Comparing nanobody variants against a RelE/StbE family toxin

The target is a type II toxin-antitoxin system mRNA interferase toxin of the RelE/StbE family, from Bacteria candidate phyla.

Target sequence: MMNIRFHKNFEKQYKKLKKREQKKVQERLELFLKNPFNSQLNNHSLKGRYTDYRSINITGDLRAIYKFISEEECIFVVVDSHSNLYS

Starting nanobody, numbered sequentially along the chain: EVQVVESGGGLVQPGGSLRLSCAASGFKRKINFFFMAWYRQAPGNQHERVAIIRLWDLTEYPDSVKGRFTISRDNAKNTGYLQMNSLKSEDTAVYYCARIVYDSRRGKRYDYWGQGTQVTVSS

Here is the predicted structure of the unmutated complex.
């Protein structure tokens, strides 16, 4: 089973999201827990400043950034718009 | 083998309080969090979900119990709770805990149920 942890930054950014977006984050993280590589998540590795991290899609613009700590544990560190992440 | 056990039910007067507990055991590895829901069923009625707790303690309650019931969890003890305040006779039911587990290897969700605990509210 996959264990997930949340960095304080992720929690802070989550709290600033609109209620509708918070609900979508909840849904996508539950889908991640069920099947992290479900195609709807677009789970992929990142380059550049986020080397060693991965991204999943929350909405069309909103992304969650995470990394594996071990084979069965990961930490989510950022939830933010695509434009903010790569500016 | 996964086991879910409710406790804390009993007889209480209207306006009183009870705290139900939901302990789980038999998981092969420690889970740093879990999802949980409480349901109730009175004779002749369908199951009614009375509380659910999700990520970041996001909770949801039907109007019938909102403001009176509070779901919580202690991830370290693998135990969840339902605090029931201002109890009414219509809260009389068998209360069931469901522990929700996602299995990423099988791509499945499993709901583990306890046996139920009776709550009776009568003067």
């Amino acid at each position: 089973m996959m264990n997930i942890r949340f960095h304080k930054n992720f929690e802070k950014q989550y709290k600033k999201l609109k209620k509708r977006e918070q609900k979508k984050v909840q849904e996508r993280l539950e889908l991640f827990l069920k099947n992290p590589f479900n195609s709807q998540l677009n789970n992929h590795s990142l380059k550049g400043r986020y080397t060693d991290y991965r991204s999943i899609n929350i909405t069309g613009d909103l992304r969650a950034i995470y990394k594996f700590i071990s084979e069965e544990e990961c930490i989510f560190v950022v939830v933010d718009s695509h434009s903010n992440l790569y500016s | 083998e996964v086991q879910v056990v409710e406790s804390g039910g009993g007889l209480v007067q209207p306006g009183g309080s009870l705290r139900l507990s939901c302990a789980a055991s038999g998981f092969k590895r420690k889970i740093n969090f879990f999802f949980m829901a409480w349901y109730r069923q009175a004779p002749g009625n369908q199951h009614e979900r009375v509380a659910i707790i999700r990520l970041w303690d996001l909770t949801e309650y039907p109007d019938s119990v909102k403001g009176r019931f509070t779901i919580s969890r202690d991830n370290a003890k693998n135990t969840g709770y339902l605090q029931m305040n201002s109890l009414k006779s219509e809260d009389t039911a068998v209360y069931y805990c469901a522990r929700i587990v996602y299995d990423s290897r099988r791509g499945k969700r499993y709901d583990y149920w306890g046996q139920g605990t009776q709550v009776t509210v009568s003067s």

Every structure and outcome here reflects how a prediction model sees the interface, and none comes from a laboratory measurement.

The first mutant changes the nanobody from R to K at position 54 in CDR2 and from G to S at position 107 in CDR3. It scores level with the starting design, which remains the reference. R54 forms a salt bridge with the target's E30, whereas the shorter lysine only grazes that residue and Q26. S107 picks up packing against target N35, and the binder's N32 loses its hydrogen bond to the backbone of target I4. The gains and losses may offset each other, or each may simply matter little.

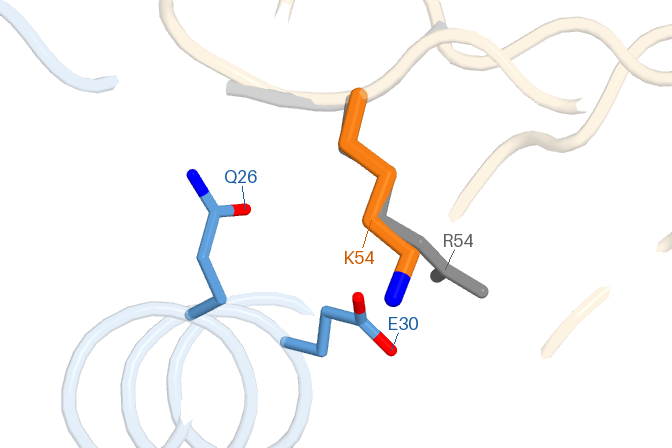
R to K at position 54, with the old side chain in gray, the new one in orange and target residues Q26 and E30 in blue. These views use one predicted model apiece and draw its polar contacts as dashes; some don't hold up in repeat predictions, and the text doesn't count them.

With K to D at position 108 in CDR3, the nanobody is far less likely to bind, by the model. The original lysine only brushes the target's K34, yet the aspartate mutant cannot be placed on the target with confidence. So faint a contact does not explain so large a drop.

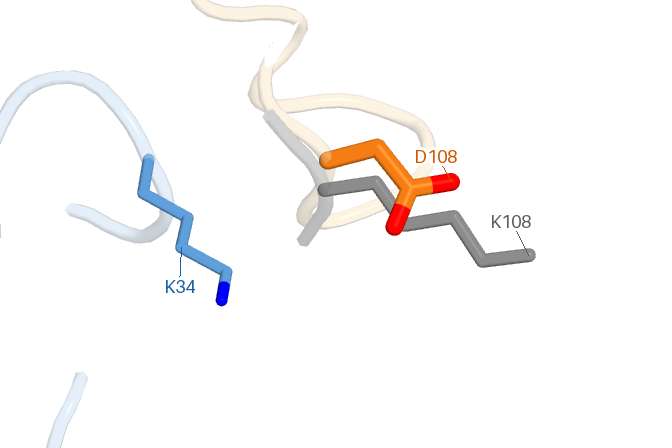
K to D at position 108, shown with target K34.

K to E at position 108 scores below the reference, though less severely. Again the model settles on no reliable binding arrangement. Both acids do poorly, which suggests that negative charge is unwelcome at this position, although the nearby positive K34 of the target would lead one to expect the opposite.

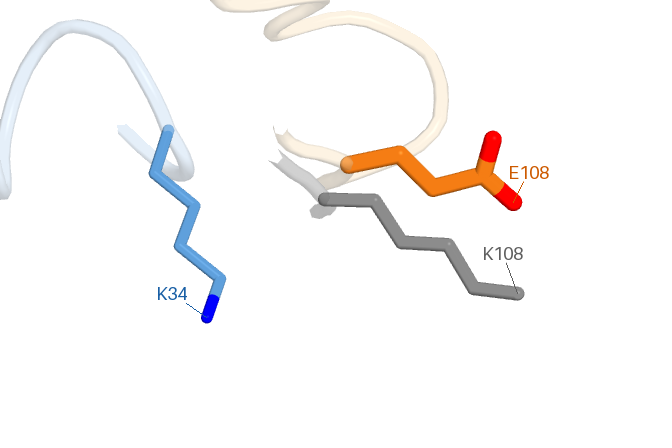
K to E at position 108, shown with target K34.

W to L at position 56 in CDR2 comes out far ahead in the prediction and becomes the reference. The tryptophan lies against the target's F6, F10, Y14 and L29, and leucine keeps the aromatic partners while letting go of L29. Other contacts disappear too: the salt bridge from binder R29 to target E72, the hydrogen bond from binder N32 to target I4, and the packing of binder F33 against target L33. Lost contacts hardly explain a gain, but one possibility is that a compact aliphatic side chain fits this aromatic patch more comfortably than a bulky ring.

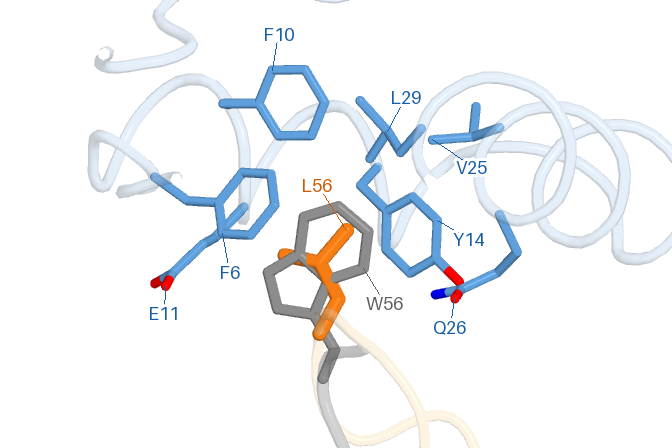
W to L at position 56, among target residues including F6, F10, Y14 and L29.

On that new background, K to S at position 108 leaves the prediction essentially unchanged and is not kept. Serine, like lysine, only skims the target's K34. Elsewhere, binder R29 regains its salt bridge with target E72, and binder N32 makes a backbone hydrogen bond to target N3. The lysine's positive charge thus seems dispensable, pointing to the acids themselves as the earlier problem.

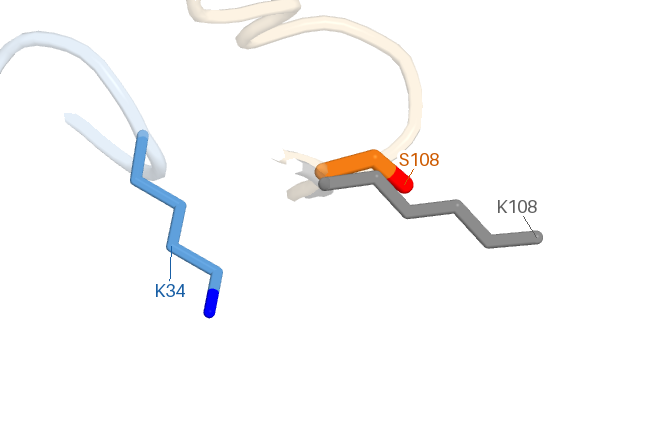
K to S at position 108, beside target K34.

L to I at position 55 in CDR2 is predicted to diminish binding. Isoleucine still rests on the target's F6 and L29, but the backbone hydrogen bond to target Q26 is gone, and binder Y102 loses both its hydrogen bond and its packing with target E30. Isoleucine branches closer to the backbone than leucine, which may shift how the loop sits against the target helix.

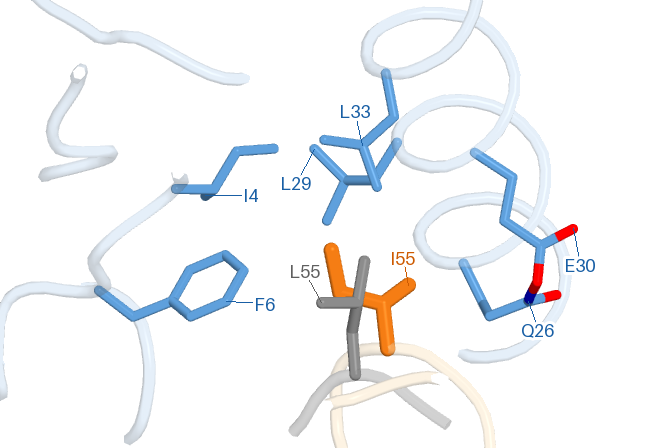
L to I at position 55, with target residues including F6, Q26, L29 and E30.

The modelled interface improves with F to I at position 35 in CDR1, and this substitution joins L56 in the reference. Phenylalanine contacts the target's E30 and L33, while isoleucine reaches only E30. Binder L55 also stops packing against target F6. The contacts offer no clear reason for the gain, though a smaller hydrophobic residue may leave its neighbours more room.

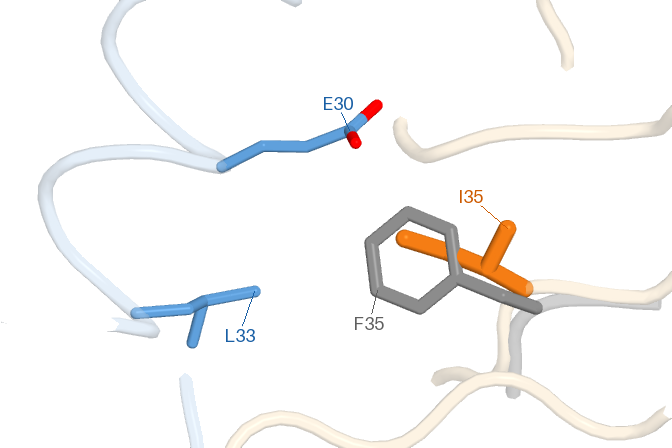
F to I at position 35, next to target E30 and L33.

A mutant combining I to K at position 35 with R to K at position 105 in CDR3 scores below the reference. K35 trades packing against the target's E30 for a salt bridge with it, and binder F34 gains contact with target E30 and L33. Meanwhile R105, which pairs with target E72 in the current reference, gives way to a lysine with no consistent partner. This mutant alone cannot assign the blame, but it shows that a new salt bridge does not guarantee a better prediction.

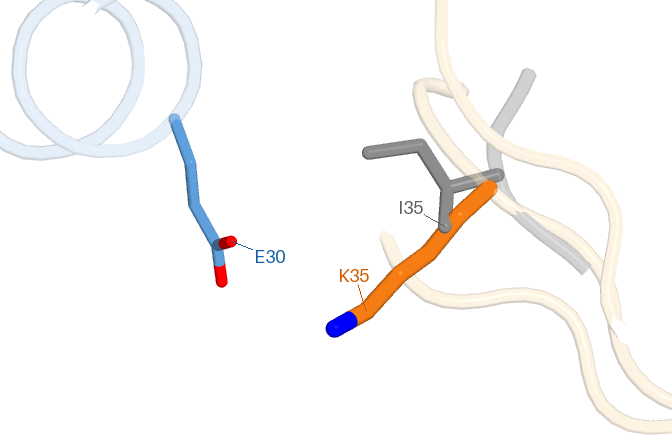
I to K at position 35, facing target E30.

R to S at position 105, made alone, scores about the same as the reference, which stays in place. The salt bridge with the target's E72 vanishes, and serine finds nothing lasting to replace it. That bridge appears to contribute little, so K35 is the likelier cause of the preceding drop, although it is not tested separately.

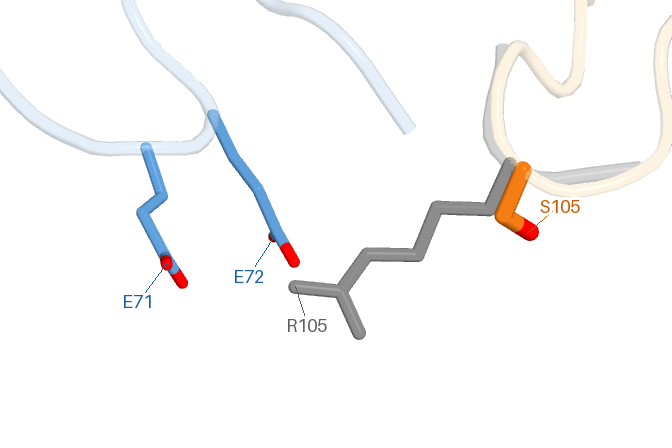
R to S at position 105, near target E71 and E72.

Reversing the charge, with R to E at position 105, also makes no real difference to the prediction and is not adopted. The glutamate sits close to the target's like-charged E72, while binder N32 gains a hydrogen bond to target E73. Such tolerance would fit an exposed site where water screens the charges.

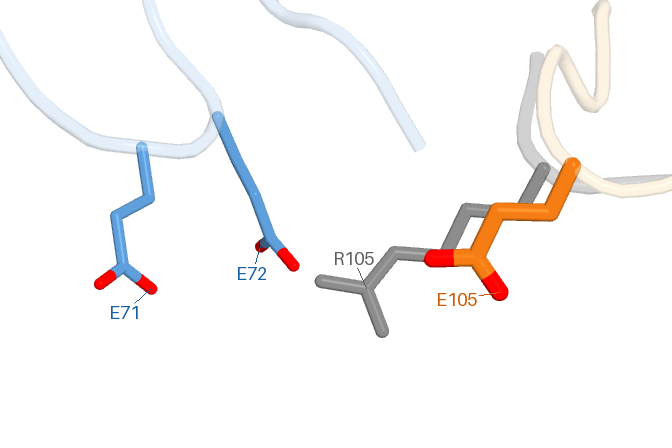
R to E at position 105, near target E71 and E72.

V to I at position 101 in CDR3 comes out even, so valine stays. Either side chain leans on the target's M1, and the extra methylene group finds no new partner at this end of the target chain.

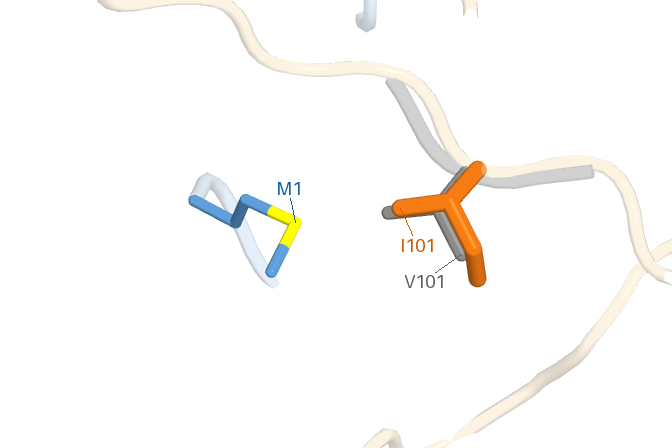
V to I at position 101, alongside target M1.

With Y to R at position 102 in CDR3, the modelled interface deteriorates sharply. Tyrosine lies across the target's E30, L33 and K34 and hydrogen bonds to E30, whereas the arginine mutant has no dependable placement. Arginine could in principle pair with E30, but it probably replaces the ring's packing poorly and may bring positive charge too near K34.

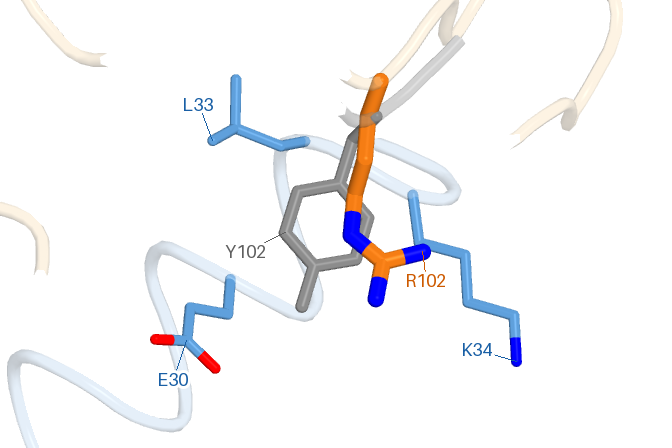
Y to R at position 102, with target E30, L33 and K34.

G to R at position 107 leaves the nanobody about as likely to bind, by the model, and the reference is unchanged. Glycine hardly meets the target's K34, while arginine packs against target N35, as serine does in the first mutant. There seems to be room for a long side chain here, but little reward for it.

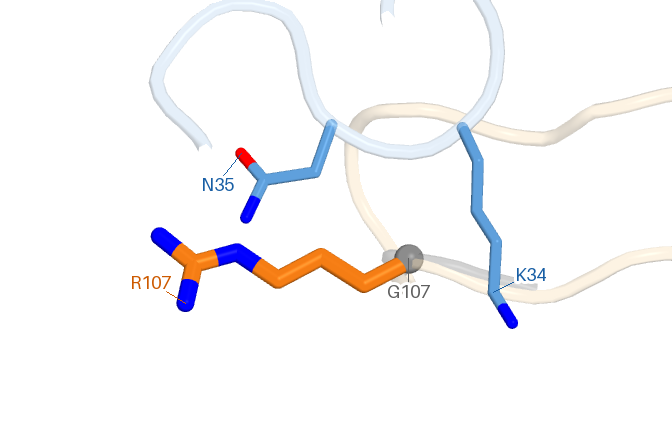
G to R at position 107, by target K34 and N35.

Together, F to N at position 33 in CDR1 and L to T at position 58 in CDR2 are predicted to boost binding, and both are carried forward. Position 33 stays in only glancing contact with the target's N3 and I4, now brushing F6 as well. At position 58, leucine's packing against target K23 and Q26 is replaced by hydrogen bonds from threonine to target Y14 and Q26. Binder L55 also recovers its contact with target F6, and binder L56 adds one with target E11. A small hydroxyl-bearing residue between polar partners is an appealing explanation, but neither substitution is tested alone, so the credit belongs to the pair.

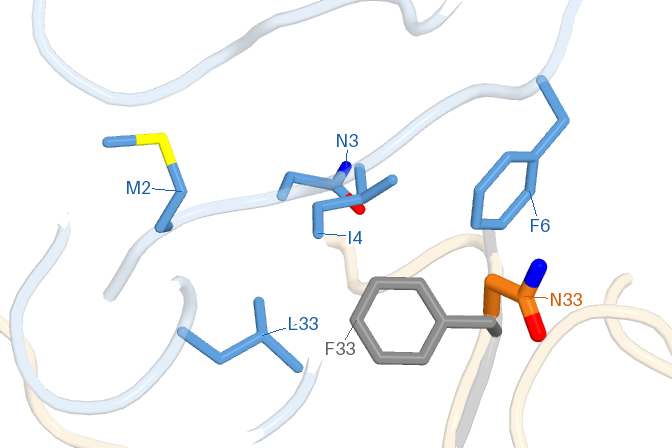
F to N at position 33, with target residues including N3, I4 and F6.

L to Y at position 56 scores far below the new reference. Leucine nestles against the target's F6, F10, E11 and Y14, but with tyrosine the model cannot position the nanobody confidently. Both tryptophan and tyrosine fare much worse than leucine here, which supports the inference that large aromatic side chains fit this patch badly.

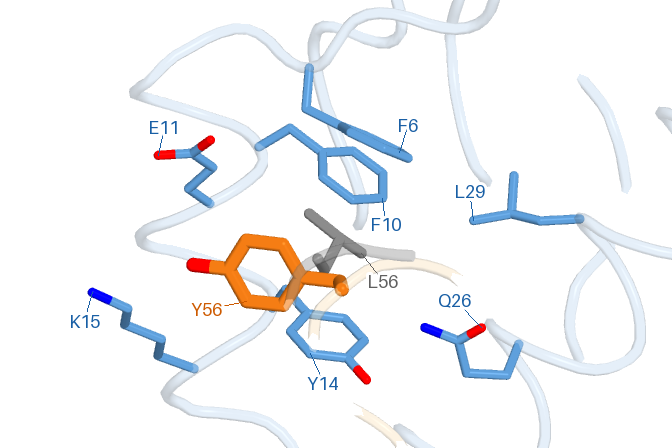
L to Y at position 56, among target residues including F6, F10, E11 and Y14.

L to I at position 55, now made on the current reference, comes out behind in the prediction again. This time isoleucine keeps the backbone hydrogen bond to the target's Q26 and adds L33 to its packing with F6 and L29. However, binder R54 loses contact with target Q26, and binder L56 with target E11. The hydrogen bond therefore cannot explain both isoleucine results. What they share is the loss of other binder contacts, consistent with an awkward shape next to the backbone.

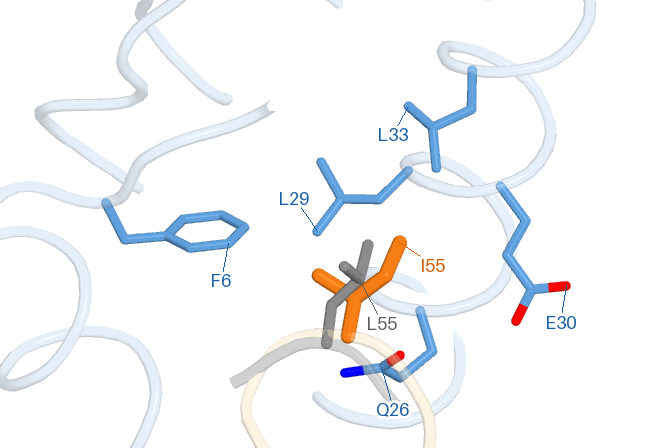
L to I at position 55, with target F6, Q26, L29, E30 and L33.

R to H at position 54 makes the nanobody less likely to bind, by the model. Histidine keeps the packing against the target's Q26 but not the salt bridge with E30, as one might expect of a shorter, mostly neutral residue. Binder L55 and L56 also lose their contacts with target F6 and E11, respectively. Since the earlier mutant with lysine here lacks the bridge too and holds level, the disturbed neighbours may matter as much as the bridge itself.

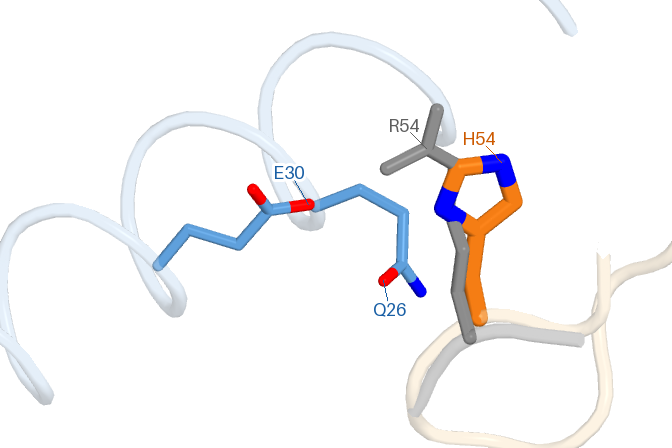
R to H at position 54, beside target Q26 and E30.

Y to V at position 102 is predicted to diminish binding greatly. Valine still touches the target's L33 and K34, but it neither packs against E30 nor hydrogen bonds to it. Contacts from binder R54 to target Q26 and from binder L56 to target E11 go as well. Taken with the arginine result, this suggests that the site depends on tyrosine's combination of reach, flat surface and hydroxyl group.

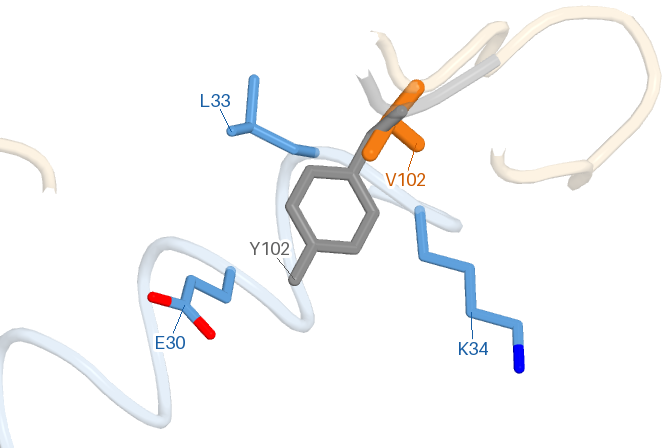
Y to V at position 102, with target E30, L33 and K34.

Pairing L to M at position 55 with G to D at position 107 scores on a par with the reference, and neither is kept. Flexible methionine retains the backbone hydrogen bond to the target's Q26 and extends its packing from F6 and L29 to E30 and L33. D107 forms a salt bridge and a backbone hydrogen bond with target K34, and both packs against and hydrogen bonds to target N35. All these added contacts bring no net gain in the prediction.

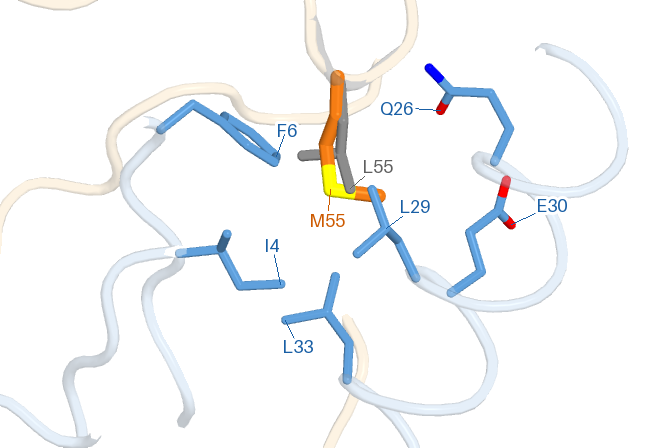
L to M at position 55, with target residues including F6, Q26, L29, E30 and L33.

The best design overall carries F to N at position 33, F to I at position 35, W to L at position 56 and L to T at position 58. It scores far above the starting nanobody, and its interface is predicted with confidence.

Final sequence: EVQVVESGGGLVQPGGSLRLSCAASGFKRKINNFIMAWYRQAPGNQHERVAIIRLLDTTEYPDSVKGRFTISRDNAKNTGYLQMNSLKSEDTAVYYCARIVYDSRRGKRYDYWGQGTQVTVSS

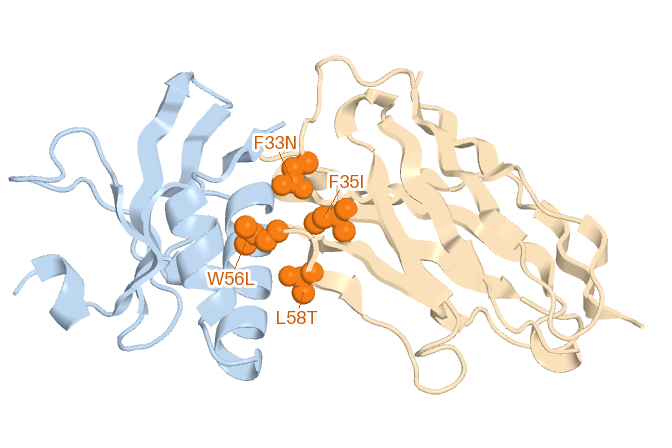
The whole final complex, with the target in pale blue, the binder in pale orange and the side chains that differ from the start as orange spheres.

Against this target, the predictions favor a binder that covers the aromatic patch of F6, F10 and Y14 and the helix face running from Q26 to K34. The clearest preferences on the binder are leucine at position 56, against the aromatic patch, and tyrosine at position 102, lying along the helix and hydrogen bonding to target E30. Position 55 does well with leucine, and methionine is tolerated in the pairing tested. Arginine at position 54 and the modestly sized, hydrophobic isoleucine at position 35 suit the surface around target E30. Small polar residues at positions 33 and 58 are favored as a pair, with binder T58 hydrogen bonding to target Y14 and Q26.

The predictions argue against large aromatics at binder position 56, isoleucine at 55, histidine at 54, arginine or valine at 102, acids at 108 and probably lysine at 35. Positions 101, 105 and 107 appear to tolerate the substitutions tried without benefiting from them. On the whole, the model seems to favor well-fitting side chains at the centre of this interface over extra contacts at its edge.